# Side-chain variants of a nanobody against an Asgard flavodoxin-like protein

The starting design was a 117-residue nanobody (VHH) set against a largely helical surface of a flavodoxin-like domain-containing protein from the Asgard group. All structures and binding effects described here were computed, not measured.

Target sequence: MKVAVVYESTRGRTKAMAEAIYESVISTGAECVIFDAREFPGIDDICALALGSSTRMKRTLPMVKRLLSELPALNGLPAAAFGSYGWSGEAPDEIADRLKDLGASLIEGKPIKAKDYPSDSILDECRALGTKLASRCQ

Starting design: QWQLVESGGGLVQAGGSLRLSCTASGFTFTDYMYGWYRQTAGNEREWVAFIFRDSGAIYADSVKGRFTISRDNAKNTVYLQMNSLKPEDTAVYYCAAFSLETKKFSWGQGTPVTVSS

Predicted structure:
Amino acid sequence: MKVAVVYESTRGRTKAMAEAIYESVISTGAECVIFDAREFPGIDDICALALGSSTRMKRTLPMVKRLLSELPALNGLPAAAFGSYGWSGEAPDEIADRLKDLGASLIEGKPIKAKDYPSDSILDECRALGTKLASRCQ
Amino acid sequence: QWQLVESGGGLVQAGGSLRLSCTASGFTFTDYMYGWYRQTAGNEREWVAFIFRDSGAIYADSVKGRFTISRDNAKNTVYLQMNSLKPEDTAVYYCAAFSLETKKFSWGQGTPVTVSS
């Protein structure tokens, strides 16, 4: 079973956060897959999920919204939300709320958010999240 | 030929320190990320520490605050400074390089560390 990192990004900023999570998971020796939300095949054979979206018009981007509408009950699946923003960062909060409603076990008390391009400090938070997700796949 | 060579292992008393080194040759050192892993007999290899290309680092919970990973790009060398060593740190320590291009690890041959009570 593997960690899945799934994202939708408009300017590569949320993608950079997703890549930091991915690299952190694999560095621990755990299996990890990373997908653009349009290409994500589903939650079969995954043991943890990180789901990220940039915020546009105060909302989650369309492909992540569609994915959330199609996900089955998550039955305690370890999960986390993340994303970048320019003015306001509602998308990661919407993602976390929906994941919780689907029955996920949220790893973090609140989503990781980056204003504009993620700083070194935010990338370090993403890397720390990756190690926590990997530990749940043992 | 591509190579990772670990050194600096040995026998040390609990509470002591060791510094492991991993020298890389046969490639462009700065293109890779590096990690330290350890293995005890009968168990799977366990991640200890990892350093990214920007020198950001992550640590296993069991070693946070005691171990520090670093890299010296001029010497093509990765270090693991191990302080406040405990008997449960006893293992063979392996260096690994991770290729972003191939998504694969390359491994050294390991250096044994023994921490006595």

Residues are numbered sequentially along each chain, not by an antibody scheme. The nanobody covered two helical stretches of the target, Y22 to T28 and D120 to T131. In CDR3, F98 and F105 lay against target I26, K103 against target Y22, and L100 against target E23, which also met M33 of CDR1. In CDR2, F50 rested on target S27, F52 and I58 spanned both helices, and D54 formed a salt bridge with target R127. From the framework, Y37 hydrogen-bonded to the backbone of target S27, and W47 covered target S27, T28 and T131. This design was the first template, the best design so far against which a mutation was judged.

1. The mutation F98→Y added a hydroxyl to a CDR3 ring that lay against target I26. The modelled interaction got stronger, and this design became the template. The tyrosine kept that contact and made a hydrogen bond to target Y22, so it probably helped by adding a polar interaction at no cost in packing.

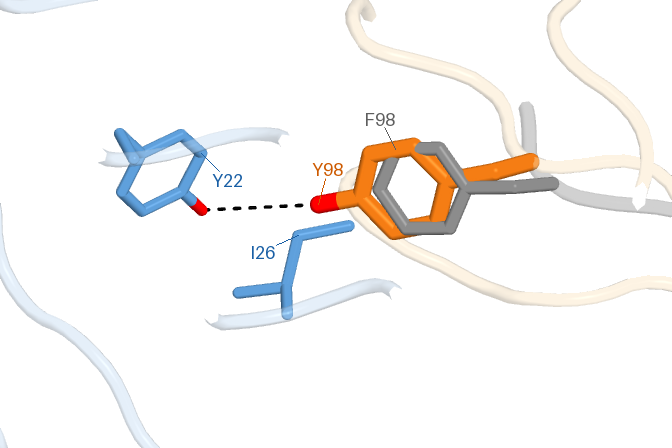
F98→Y beside target Y22 and I26, with the old side chain in gray, the new one in orange and target residues in blue. Throughout, dashed lines are the polar contacts of just the one model drawn; some don't hold up in repeat predictions, and the text doesn't count them.

2. F105→N put a small amide in place of the other CDR3 ring touching target I26. The predicted loss was large, and F105 was kept. The nanobody could no longer be placed reliably, so its contacts were unknown, but asparagine would be expected to cover a hydrophobic isoleucine poorly.

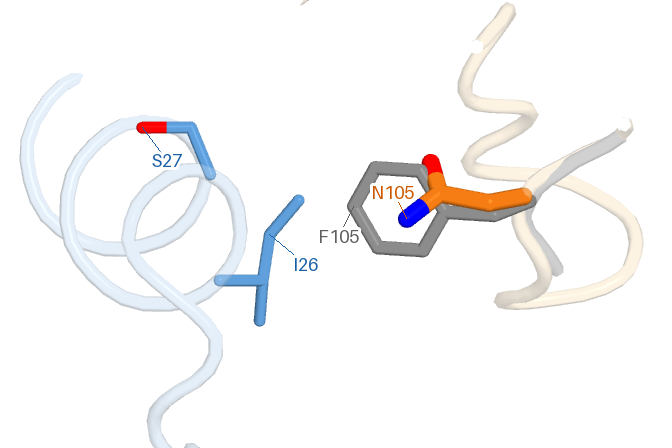
F105→N laid onto the template's pose, with target I26 and S27.

3. In CDR2, F52→N replaced the ring that touched target E23, S24 and R127. This was computed to be highly unfavorable, and the template stood. No dependable binding geometry emerged. A phenyl ring can lie along the aliphatic parts of glutamate and arginine, and asparagine was probably too small to join the two helices in that way.

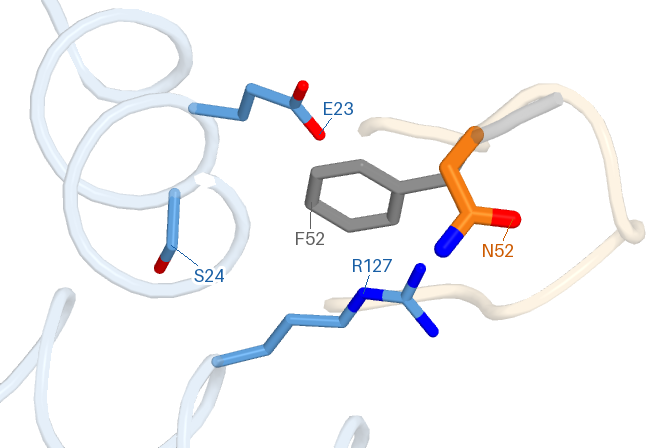
F52→N superimposed on the template's pose, with target E23, S24 and R127.

4. F105→T exchanged the CDR3 ring on target I26 for a short, branched side chain bearing a hydroxyl. The modelled interaction became much weaker, and the mutation was dropped. The arrangement of the complex was uncertain. Threonine's single methyl group presumably offered too little nonpolar surface to stand in for a ring.

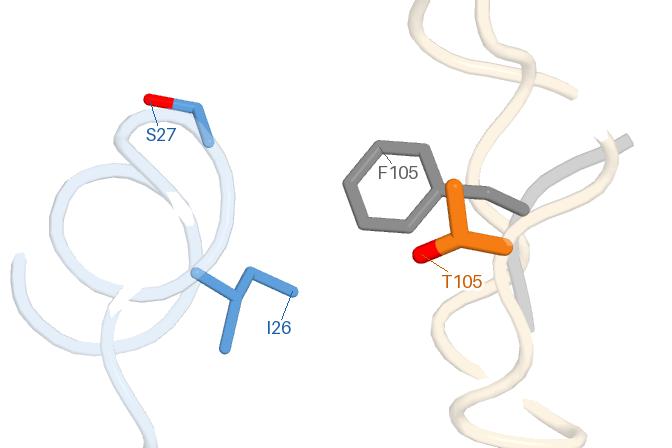
F105→T with target I26 and S27.

5. F52→S left only a small polar group where the CDR2 phenylalanine had met target E23, S24 and R127. A large predicted loss followed, so F52 stayed. As with asparagine, the model gave no trustworthy placement, suggesting that a capacity for hydrogen bonding could not make up for the missing aromatic surface.

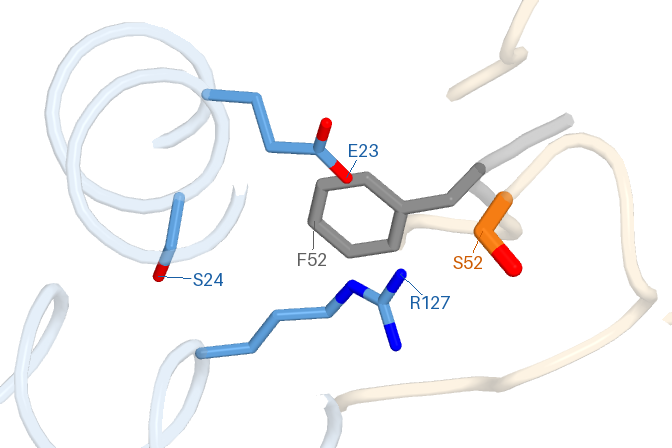
F52→S with target E23, S24 and R127.

6. With F105→I, the CDR3 ring against target I26 became a branched aliphatic group. The change was computed to be unfavorable, though less so than the polar replacements, and was not kept. Isoleucine made no persistent contact with the target, and nanobody W47 lost its contact with target S27. Hydrophobicity alone thus seemed insufficient without the reach and flat shape of the ring.

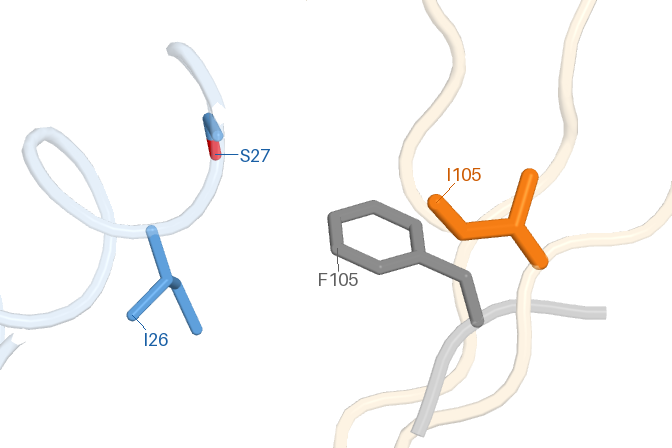
F105→I with target I26 and S27.

7. Y98→D substituted a carboxylate for the CDR3 tyrosine that touched target I26 and hydrogen-bonded to target Y22. The modelled interaction weakened sharply, and Y98 was retained. No reliable complex was obtained. Loss of the ring and the placement of a charge by a nonpolar side chain were both plausible causes.

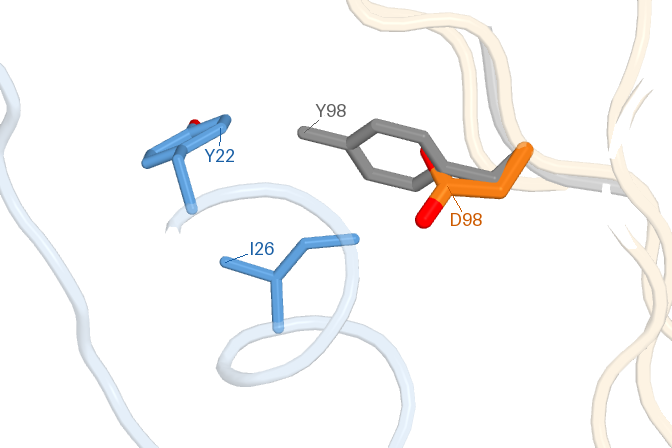
Y98→D laid onto the template's pose, with target Y22 and I26.

8. I58→T shortened a CDR2 side chain that, in the template, touched target S24 and T131. The result was a predicted gain, and T58 joined Y98 in the new template. Threonine lay against target R127 and T131. A smaller, more polar branched residue may have suited this polar surface, although no new hydrogen bond appeared to explain the gain.

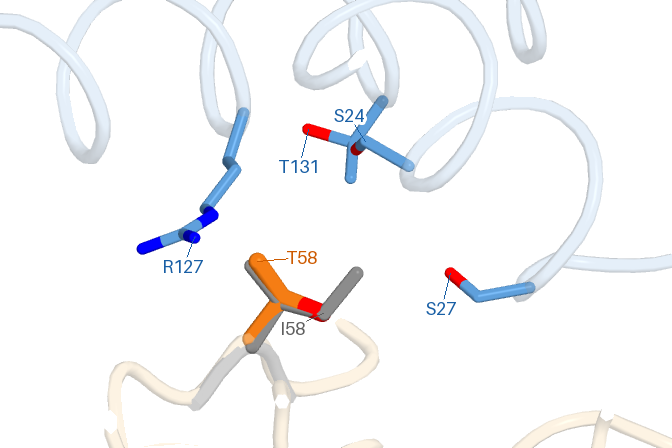
I58→T with target S24, S27, R127 and T131.

9. D54→Q removed the charge from a CDR2 residue that paired with target R127 but also sat near the like-charged target D120. It was computed to be strongly unfavorable, and D54 remained. Glutamine found no lasting partner. Nanobody T58 left target R127 and hydrogen-bonded to target S27, while the backbone of nanobody S55 hydrogen-bonded to the arginine. The salt bridge was apparently worth more than these new bonds and any relief of repulsion.

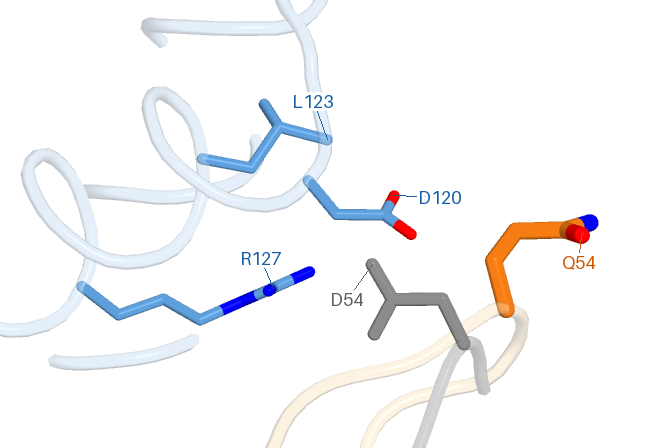
D54→Q with target D120, L123 and R127.

10. F52→N was made again, now alongside T58, removing the CDR2 ring from target E23, S24 and R127. The predicted loss was again large, and the template was unchanged. The binding geometry was once more unresolved, and the nearby threonine did not appear to lessen the need for the ring.

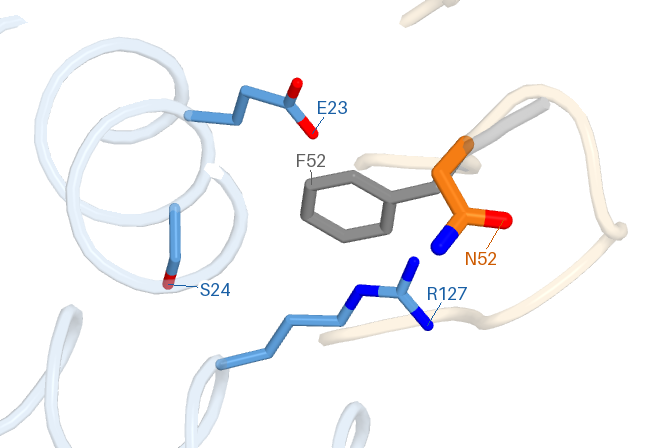
F52→N overlaid on the pose of the template, with target E23, S24 and R127.

11. L100→R placed a positive charge at the CDR3 position where leucine had rested on target E23. The modelled interaction grew stronger, and R100 was carried forward with T58 and Y98. Arginine formed a salt bridge with that glutamate. Either the charge pair or the removal of a hydrophobic group from beside an acid could have been responsible.

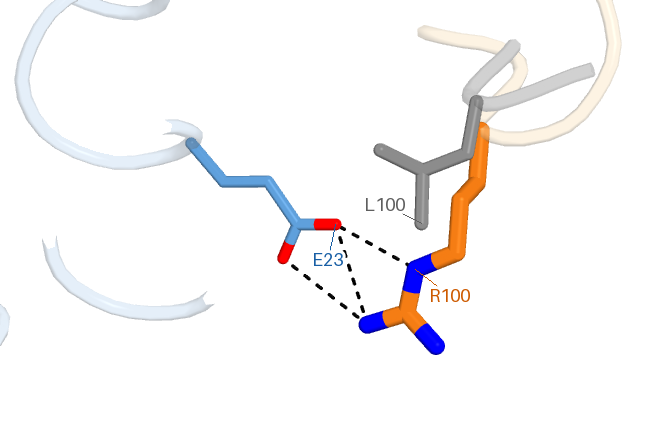
L100→R with target E23.

12. T58→E introduced a longer, acidic side chain where the CDR2 threonine touched target R127 and T131. A large loss was predicted, and threonine was kept. The model did not settle on a credible complex. Despite the neighboring arginine, glutamate may have been too long for the site or too close to target D124.

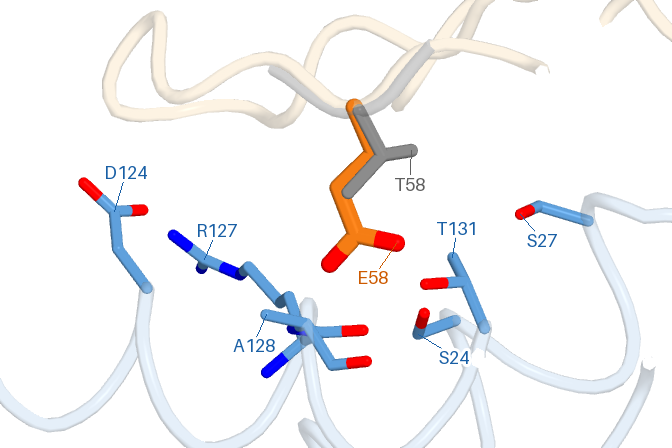
T58→E laid onto the template's pose, with target S24, S27, D124, R127, A128 and T131.

13. R100→G deleted the CDR3 side chain that formed the salt bridge with target E23. The modelled interaction was essentially unchanged, and the template kept R100. Glycine made no stable target contact, so the bridge seemed dispensable. The predicted gain in design 11 more likely came from removing leucine.

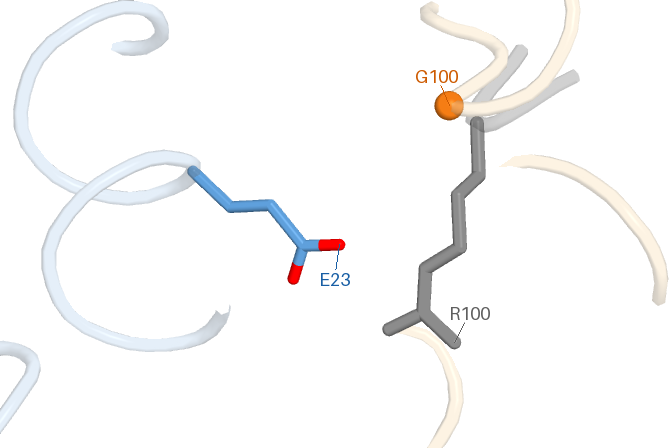
R100→G with target E23.

14. G56→E added an acidic side chain to a CDR2 glycine that only grazed target D124 and R127. This was computed to be very unfavorable and was not adopted. The glutamate pressed against target D124, bringing like charges together, and nanobody T58 lost its contact with target R127. Repulsion and crowding were the likely causes, perhaps with a cost in loop flexibility.

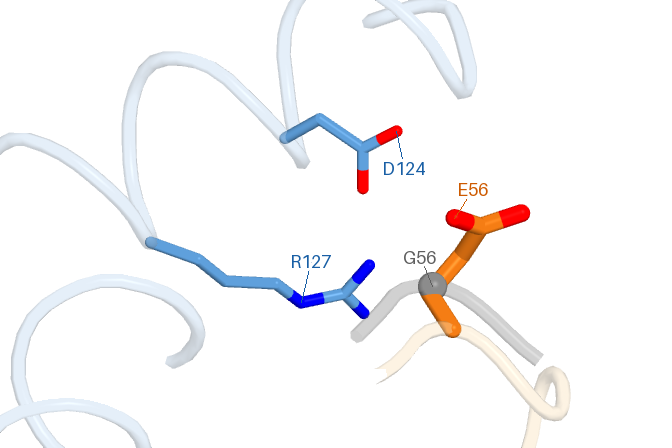
G56→E with target D124 and R127.

15. R100→K swapped the CDR3 arginine paired with target E23 for another basic residue. Neither a clear gain nor a clear loss was predicted, so arginine stayed. Lysine formed salt bridges with both target E19 and E23. Like the glycine design, this suggested that charge pairing mattered little here, as is common where water competes for the charges.

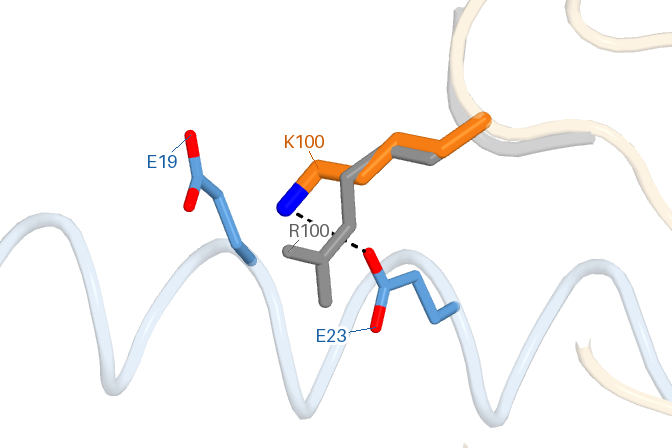
R100→K with target E19 and E23.

16. F50→H replaced the CDR2 phenyl ring on target S27 with a smaller, polar imidazole. The modelled interaction got far weaker, and F50 was retained. Histidine still touched the same serine, so the contacts did not explain the result. One possibility was the cost of burying ring nitrogens without hydrogen-bond partners.

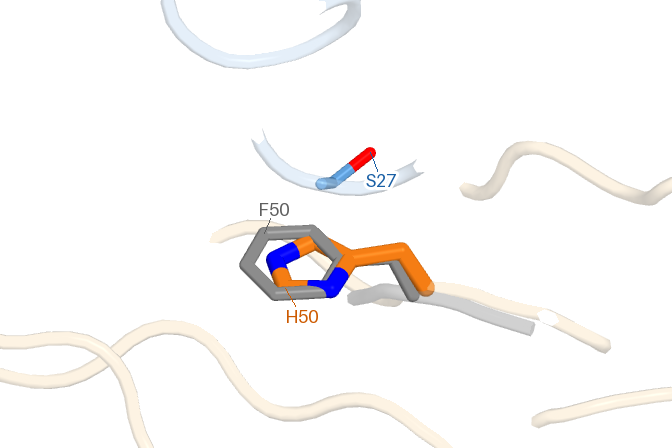
F50→H with target S27.

17. T58→N put an amide in place of the CDR2 threonine lying against target R127 and T131. The outcome was a predicted loss, and the template stood. Asparagine hydrogen-bonded to target S24 and the backbone of target R127, and still touched that arginine, but no longer met target T131. The new bonds may not have repaid the lost packing and the cost of stripping water from the amide.

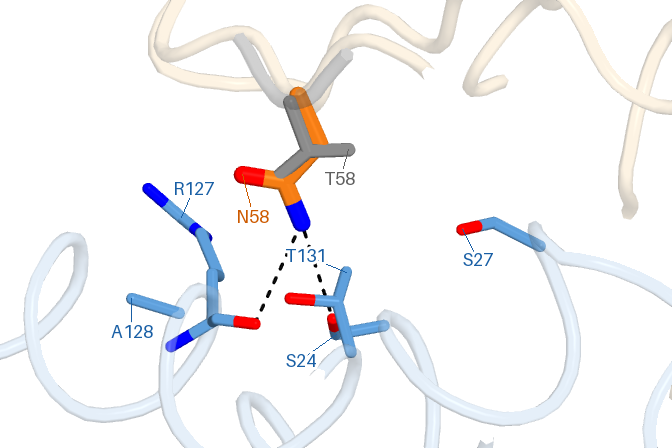
T58→N with target S24, S27, R127, A128 and T131.

The best of the series was design 11, which carried I58→T/F98→Y/L100→R. Its modelled interaction was far stronger than that of the starting design, and its interface was predicted with confidence. In this complex nanobody Y98 still lay against target I26, but its hydrogen bond to target Y22 was not seen, leaving that explanation of its advantage tentative.

Final design: QWQLVESGGGLVQAGGSLRLSCTASGFTFTDYMYGWYRQTAGNEREWVAFIFRDSGATYADSVKGRFTISRDNAKNTVYLQMNSLKPEDTAVYYCAAYSRETKKFSWGQGTPVTVSS

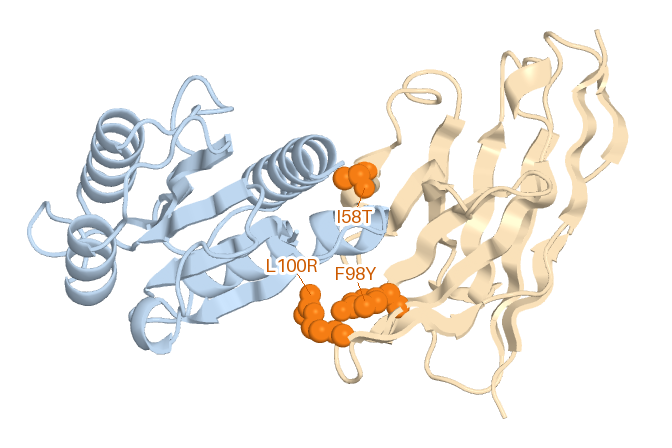
The whole final complex, with the target in pale blue, the nanobody in pale orange and the side chains that differ from the start as orange spheres.

Against this target, the predictions favored aromatic cover of the helix bearing E23, I26 and S27. On the nanobody, that meant phenylalanine at 50, 52 and 105 and tyrosine at 98, beside the untested contacts of M33, Y37, W47 and K103. Facing the other helix, they favored aspartate at 54 to pair with target R127, and a compact threonine at 58 against target R127 and T131. Position 100 was tolerant: arginine was preferred to leucine, but lysine and glycine did about as well as arginine. The predictions disfavored small or aliphatic substitutes for the rings where these were tried, histidine at 50, glutamine at 54, asparagine at 58, and new acidic side chains at 56, 58 or 98.